Researcher: The target is small ubiquitin-related modifier 1, with this sequence: MSANQEEDKKPGDGGAHINLKVKGQDGNEVFFRIKRSTQLKKLMNAYCDRQSVDMNSIAFLFDGRRLRAEQTPDELDMEDGDEIDAMLHQTGGSGGGATA

The starting antibody Fv, numbered sequentially along each chain, is: VH: EVQLQESGPSLVKPSQTLSLTCSVTGDSSGHGRASWIRKFPGNKLEYMGYIGRRGRTYYHPSLKSRISITRDTSKNQHYLQLSSVTTEDTATYYCANRSLDYWGEGTLVTVSA VL: DIVLTQSPATLSVTPGDSVSLSCRASQSVIFLLHWYQQKSHESPRLLIKYAKILMSGIPSRFSGSGSGTDFTLSINSVETEDFGMYFCQQLQEEPPTFGGGTKLEIK

Modelled complex:
């Protein structure tokens, strides 16, 4: 899994790892293990690469609010097991679009 | 099912602090997270701020110097304080969950001398 | 902040009429737009999330369309229970902002 090993902050920086679930509109779930201090762009890029979609075609949401790539789990008050929704911008273009 | 109920004084004098409580029932997994919204006369809605799962707060920039959102998770309650109120703070105040899909009944607060 | 402009401000109709309510954003919100209904002395109720997704328990006569900057809430064959205020709300950026509302009232 592309999310198994994080290159970001080392444990010695005081950052803890948490597991986050990214849920697509089709109900498919992808799990990532990430440090609380790591920018979410790494998770977003990994998700987009895995789904073969453009970063600009997806909105990632936590608690009904849009995530920004430069934000970290820590500044968003995320905890282990929290869910991120991945919503495609384009409807009907990839067979699983936002119309669902 | 989440249920939210606002409570507090309905009349506050100018320059005082408006203090409201939001009591949450029906969803223990949502403890510690709440939004506050107000509706002015004339139906304008303003998002005031929220408190997150670990206690971090966000405040609307226009209110940042006067607003405090706190909580007591053991009581399933969230608190709004708005200091130095004026008549322009007269509004119906709502608490809601963070995603804004469940709102309380709202409580009208009138600021009048 | 993203400004949402709703039109018309008031819409007077007879039950059975079909109506469309407009919400225009000052910049693109892509599809991150919600519609709420608020009846007199009640709290807002979420009708449609993400521009087009009808919430559970909301009658199918309600629908949403649009993307980018122009959004529409449609009600097919208005019923007497539908009269009240309708607000749009964006989630594209902080802070969430709301439109000024459209009042749907009986003619």
């Amino acid at each position: 899994m592309s999310a198994n090993q994080e290159e970001d902050k080392k444990p010695g920086d005081g950052g803890a790892h948490i597991n986050l679930k990214v849920k697509g509109q089709d109900g498919n779930e992808v799990f990532f293990r990430i440090k609380r201090s790591t920018q979410l762009k790494k998770l977003m890029n990994a998700y987009c690469d895995r789904q073969s979609v453009d970063m600009n075609s997806i909105a990632f949401l936590f608690d009904g609010r849009r995530l920004r790539a430069e934000q970290t789990p820590d500044e968003l008050d995320m905890e282990d097991g929290d869910e991120i929704d991945a919503m495609l911008h384009q409807t009907g273009g990839s067979g699983g679009g936002a119309t669902a | 099912e989440v249920q939210l109920q606002e409570s507090g004084p309905s009349l506050v004098k100018p320059s005082q602090t408006l203090s409201l409580t939001c009591s949450v029932t029906g969803d223990s997994s949502g403890h510690g997270r709440a939004s506050w919204i107000r509706k002015f006369p004339g139906n304008k809605l303003e998002y005031m701020g929220y408190i997150g799962r670990r206690g971090r707060t966000y405040y609307h920039p226009s209110l940042k110097s006067r607003i405090s959102i706190t909580r007591d998770t053991s009581k399933n309650q969230h608190y709004l304080q708005l200091s130095s109120v004026t008549t322009e703070d007269t509004a119906t105040y709502y608490c809601a969950n963070r995603s804004l899909d469940y709102w309380g009944e709202g409580t009208l607060v009138t600021v009048s001398a | 902040d993203i400004v949402l402009t709703q039109s018309p401000a008031t819409l007077s109709v007879t039950p059975g009429d079909s109506v469309s309510l407009s919400c225009r954003a000052s910049q693109s919100v892509i599809f991150l737009l919600h519609w709420y209904q608020q009846k007199s002395h009640e709290s807002p109720r979420l009708l449609i999330k993400y521009a087009k997704i009808l919430m559970s328990g909301i009658p199918s006569r309600f629908s949403g369309s649009g993307s980018g900057t122009d959004f529409t809430l449609s009600i097919n064959s208005v019923e007497t229970e539908d009269f009240g205020m309708y607000f749009c709300q964006q989630l594209q950026e902080e802070p969430p902002t709301f439109g000024g509302g459209t009042k749907l009232e009986i003619k």

Modeller: All structures and outcomes here come from comparing computed predictions, not from measurement.

Researcher: The first step pairs heavy Arg54 to Tyr with light Leu91 to Ile. Is affinity likely to rise or fall?

Modeller: It is predicted to fall. Arg54, in CDR-H2, forms a salt bridge with target Glu79 and a backbone hydrogen bond to Asp77, while Leu91, in CDR-L3, only grazes target Gly64 and Arg66. The variant has no reliable placement on the target. Losing a positive charge beside acidic residues may matter, but neither mutation is isolated.

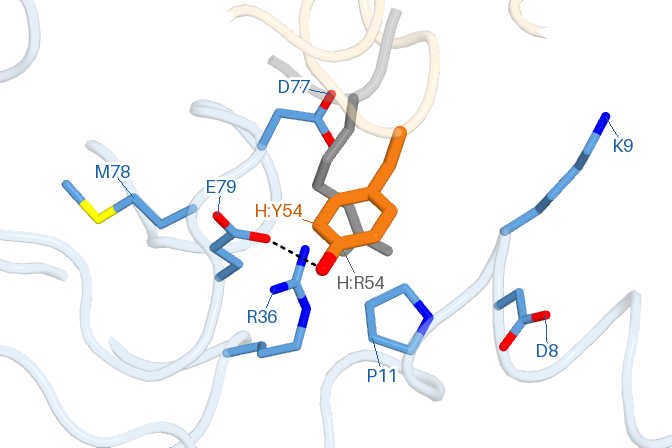
Heavy Arg54 to Tyr, with the old side chain gray, the new one orange, and target residues including Arg36, Asp77 and Glu79 blue. The close-ups each come from a single predicted structure, whose polar contacts are dashed; the text goes by what most predictions agree on, which may be fewer bonds.

Researcher: Does light Ile30 to Gly bind worse than the best design so far?

Modeller: Yes, it is predicted to be worse. Ile30, in CDR-L1, rests against target His89, which glycine hardly reaches. Removing the side chain probably costs packing and may loosen the loop.

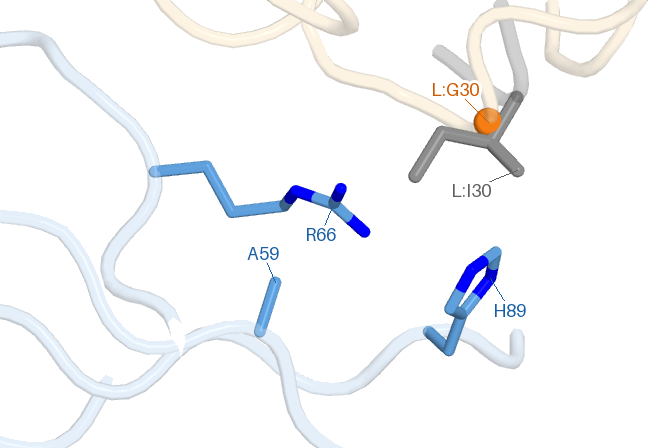
Light Ile30 to Gly, with target Ala59, Arg66 and His89.

Researcher: Would heavy Arg56 to Asn change the grip?

Modeller: The modelled grip stays about the same. Arg56, in CDR-H2, bridges to target Asp77, lies against Glu75 and hydrogen-bonds to the Asp74 backbone. Asparagine merely brushes Glu75 and Asp77. The contacts don't explain why this costs so little. The starting design stays.

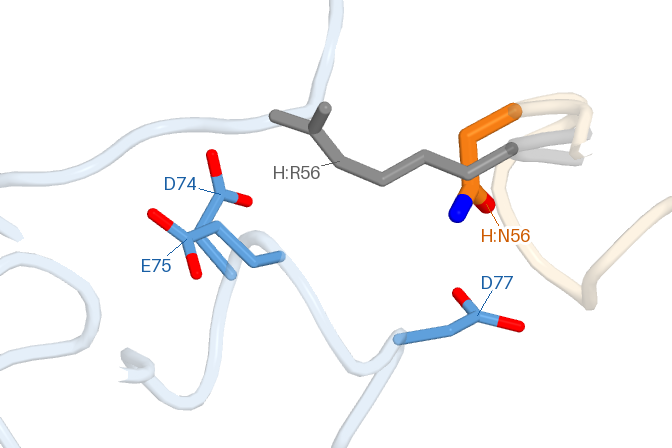
Heavy Arg56 to Asn, with target Asp74, Glu75 and Asp77.

Researcher: How does light Phe31 to His, together with light Leu32 to Ala, alter the interaction?

Modeller: The predicted interaction is greatly diminished. In CDR-L1, Phe31 covers target Ala59, Met87, Leu88 and His89, and Leu32 meets Ala59, Leu61 and Arg66. The variant finds no dependable pose. Making one residue polar and shrinking its neighbour plausibly uncovers this largely hydrophobic strand surface, though their shares are unknown.

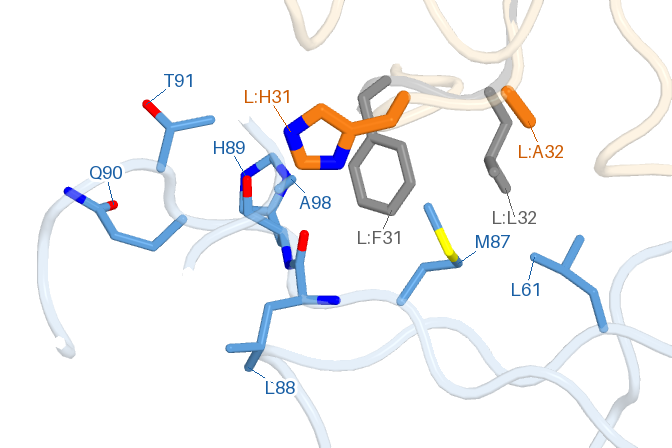
Light Phe31 to His and Leu32 to Ala, laid onto the earlier pose, with target Leu61, Met87, Leu88 and His89.

Researcher: Is light Leu32 to Val likely to gain or lose affinity?

Modeller: A gain is predicted, making this the best design so far. Valine keeps only leucine's contact with target Leu61, but light Ile30 now reaches target Arg66, light Tyr50 meets Gly64, and heavy Ser99 meets Asp63. A compact hydrophobic residue may let the surrounding loops settle closer.

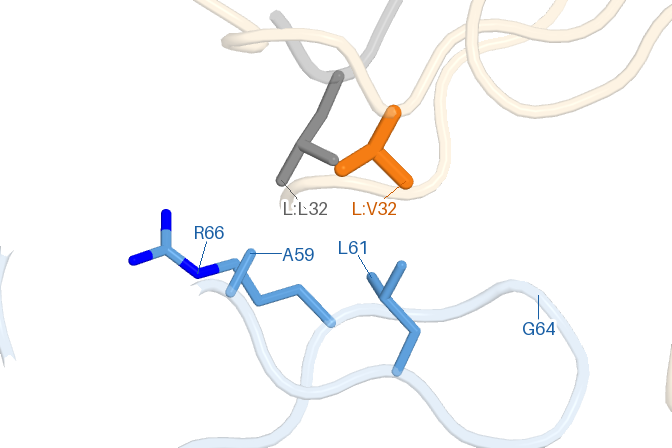
Light Leu32 to Val, with target Ala59, Leu61, Gly64 and Arg66.

Researcher: On that design, is light Gln92 to Asp worse at binding?

Modeller: No, it is predicted to be better, and it carries forward. Gln92, in CDR-L3, simply leans on target Arg66. Aspartate forms salt bridges with Arg66 and Arg68, plus a backbone hydrogen bond to Arg68. Matching this basic loop with a negative charge apparently outweighs light Val32 slipping off target Leu61.

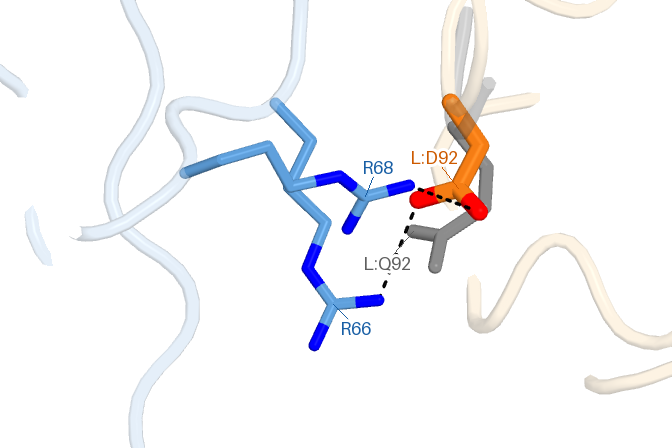
Light Gln92 to Asp, with target Arg66 and Arg68.

Researcher: Would heavy Gly52 to Ser with heavy Arg53 to Leu change the grip?

Modeller: The grip is expected to loosen. In CDR-H2, serine gains some contact with target Asp77, but leucine gives up Arg53's salt bridges to Asp77 and Asp82 and scarcely reaches Glu79. The pose shifts: heavy Arg33 picks up target Asp82, while light Asp92 loses its bridge to target Arg68. Leucine seems poorly suited to this acidic patch, though serine may share the blame.

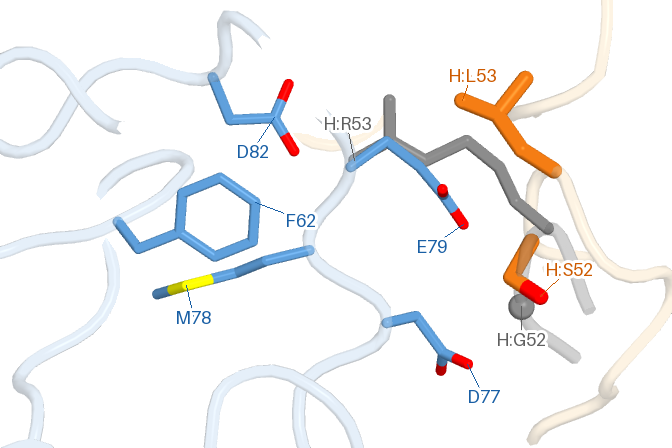
Heavy Gly52 to Ser and Arg53 to Leu, with target Asp77, Glu79 and Asp82.

Researcher: What does heavy Arg33 to His do to the interaction?

Modeller: It leaves the predicted interaction about level and is not kept. Arg33, in CDR-H1, bridges to target Asp63 and Asp77, whereas histidine makes no lasting contact. Heavy Arg53 also loses bonds to target Asp77, but heavy Arg54 settles against Asp77 and Glu79, perhaps compensating.

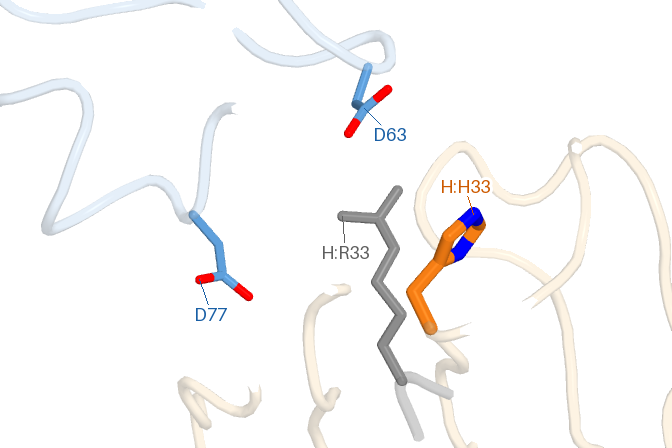
Heavy Arg33 to His, with target Asp63 and Asp77.

Researcher: Is heavy Gly52 to Ser with light Tyr50 to Ser likely to gain or lose affinity?

Modeller: A large loss is predicted. Tyr50, in CDR-L2, spans target Leu61, Gly64 and Met87, and serine holds none of them steadily. Heavy Ser52 again meets target Asp77, whose salt bridge passes from heavy Arg53 to Arg54. The missing ring is the likelier cause, but Ser52 never appears alone.

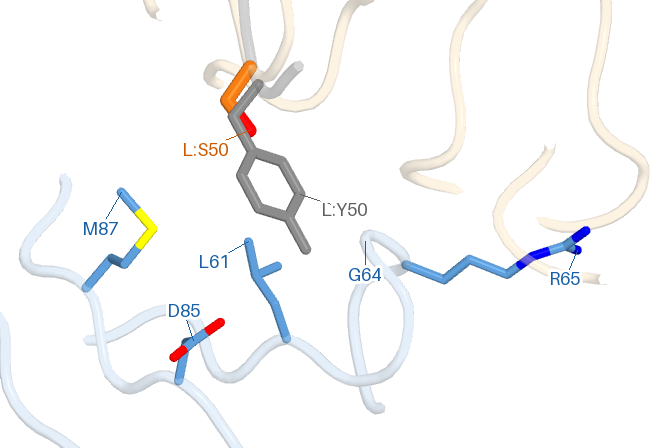
Light Tyr50 to Ser, with target Leu61, Gly64 and Met87.

Researcher: Does light Tyr50 to Leu, by itself, bind worse than the best design so far?

Modeller: Yes, the prediction is worse. Leucine keeps target Leu61 but loses Gly64 and Met87. The pose shifts, and light Phe31 comes off target Leu61. Together with the serine variant, this suggests the site needs a broad ring, with hydrophobicity alone falling short.

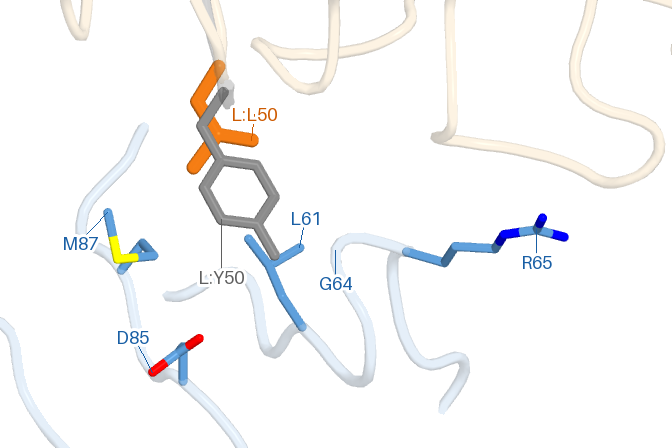
Light Tyr50 to Leu, with target Leu61, Gly64 and Met87.

Researcher: Would heavy Ser99 to Ala change the grip?

Modeller: The modelled grip is about the same, so serine stays. Either residue sits against target Asp63 from CDR-H3, suggesting the hydroxyl adds little. Light Val32 regains target Leu61 without an overall benefit.

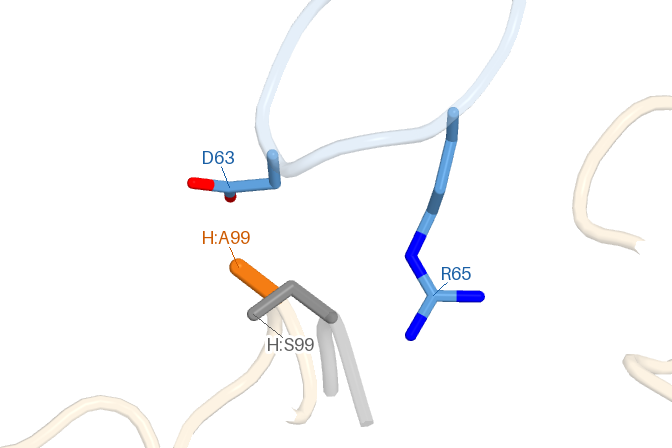
Heavy Ser99 to Ala, with target Asp63 and Arg65.

Researcher: How does heavy Arg33 to Lys alter the interaction?

Modeller: It is predicted to be essentially unaltered, so arginine stays. Lysine keeps the bridge to target Asp63 but not Asp77. The pose shifts, with heavy Arg53 losing bonds to target Asp77 as heavy Arg54 and Arg56 engage it. As with histidine, nearby arginines seem able to fill in.

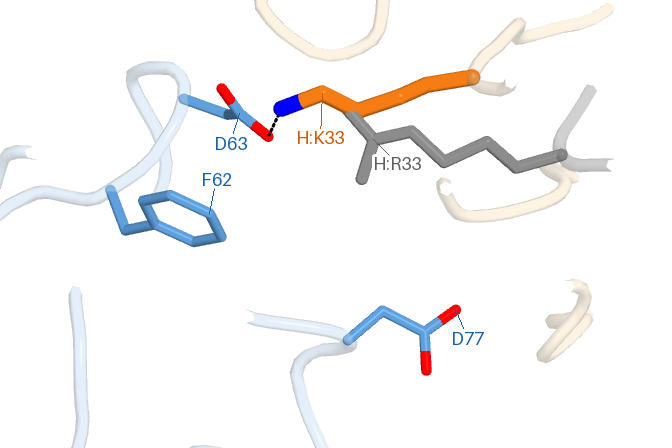
Heavy Arg33 to Lys, with target Phe62, Asp63 and Asp77.

Researcher: Is light Phe31 to Ile with light Leu91 to Gly likely to gain or lose affinity?

Modeller: It is predicted to gain, and both mutations join the best design so far. Isoleucine retains phenylalanine's contacts with target Ala59, Met87 and His89, dropping Leu61. Glycine gives up leucine's packing on target Gly64 and Arg65 but keeps the backbone hydrogen bond with Arg66. Light His34 now reaches target Gly64. Less bulk may allow a closer fit, but neither mutation can be credited alone.

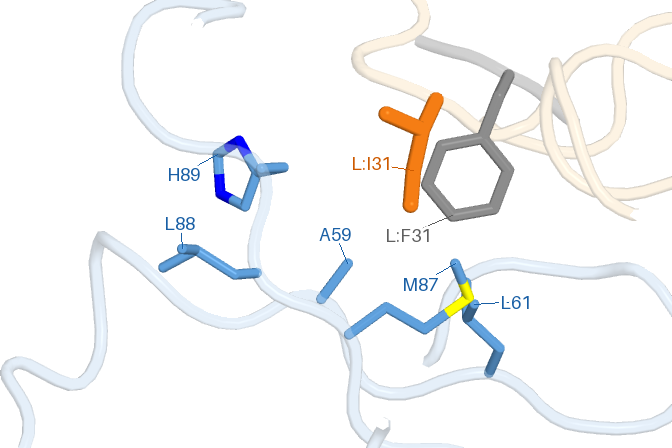
Light Phe31 to Ile, with target Ala59, Leu61, Met87 and His89.

Researcher: Is light Val32 to Pro worse at binding than that design?

Modeller: No, they are predicted to be comparable, and valine stays. Proline keeps valine's contacts with target Leu61 and Arg65 and adds Arg66, while light Ile31 reaches target Leu61. Either compact, nonpolar side chain seems to fit.

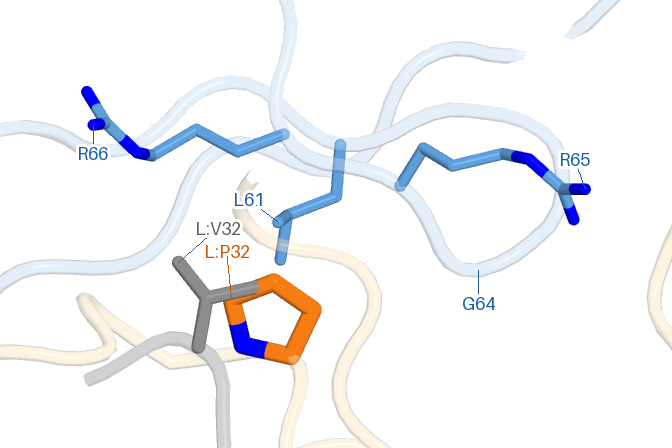
Light Val32 to Pro, with target Leu61, Arg65 and Arg66.

Researcher: Would light Ile30 to Val change the grip?

Modeller: The expected grip holds, and isoleucine stays. Both residues touch target Arg66 and His89. Unlike glycine, valine apparently leaves enough side chain to preserve the packing.

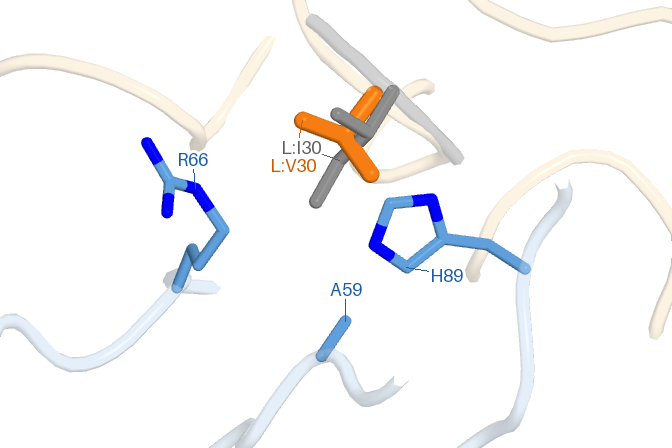
Light Ile30 to Val, with the old binder laid onto the new pose beside target Ala59, Arg66 and His89.

Researcher: What does light Lys52 to Asp do to the interaction?

Modeller: The predicted interaction is about the same, so lysine stays. Neither residue contacts the target consistently from this CDR-L2 position, which probably explains why reversing the charge matters so little.

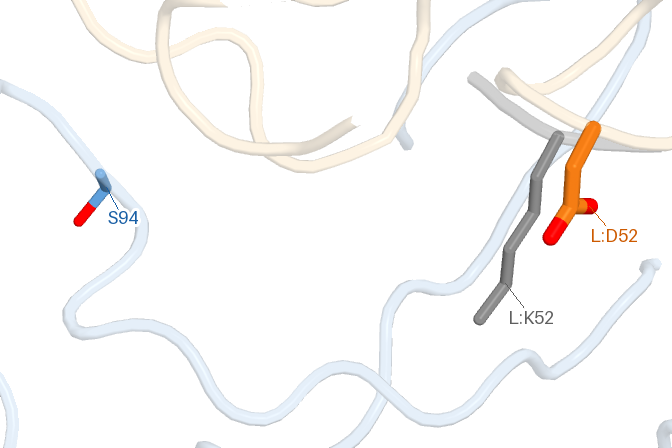
Light Lys52 to Asp, with target Ser94.

Researcher: Which design is best overall?

Modeller: The one carrying light Phe31 to Ile, Leu32 to Val, Leu91 to Gly and Gln92 to Asp, with the heavy chain unchanged. It is predicted to bind far better than the start, with a confidently modelled interface.

Its sequence is: VH: EVQLQESGPSLVKPSQTLSLTCSVTGDSSGHGRASWIRKFPGNKLEYMGYIGRRGRTYYHPSLKSRISITRDTSKNQHYLQLSSVTTEDTATYYCANRSLDYWGEGTLVTVSA VL: DIVLTQSPATLSVTPGDSVSLSCRASQSVIIVLHWYQQKSHESPRLLIKYAKILMSGIPSRFSGSGSGTDFTLSINSVETEDFGMYFCQQGDEEPPTFGGGTKLEIK

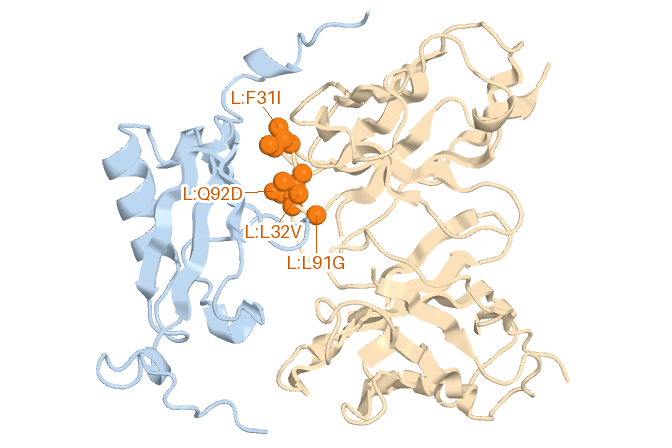
The final complex, with the target pale blue, the binder pale orange, and side chains that differ from the start as orange spheres.

Researcher: What does this target want from a binder?

Modeller: The predictions favor nonpolar cover around target Ala59, Leu61, Met87 and His89. That means tyrosine at light 50, isoleucine or valine at light 30, a hydrophobic residue such as isoleucine at light 31, and compact valine or proline at light 32.

They favor acids facing the target's basic loop: light Asp92 pairs with Arg66 and Arg68, and light Glu94, never varied, with Arg65. Glycine at light 91, favored together with Ile31, keeps a backbone bond to that loop.

Opposite target Asp77, Glu79 and Asp82, they favor keeping heavy Arg53 and Arg54, although that evidence comes from paired mutations. Heavy Arg98, also never varied, bridges to target Asp63. Heavy 33, 56 and 99 and light 52 tolerate the replacements tried, so a modelled salt bridge is not always essential.

What the predictions advise against is removing the light Tyr50 ring, cutting light 30 to glycine, stripping hydrophobic cover from light 31 and 32 together, or putting uncharged residues at heavy 53 or 54.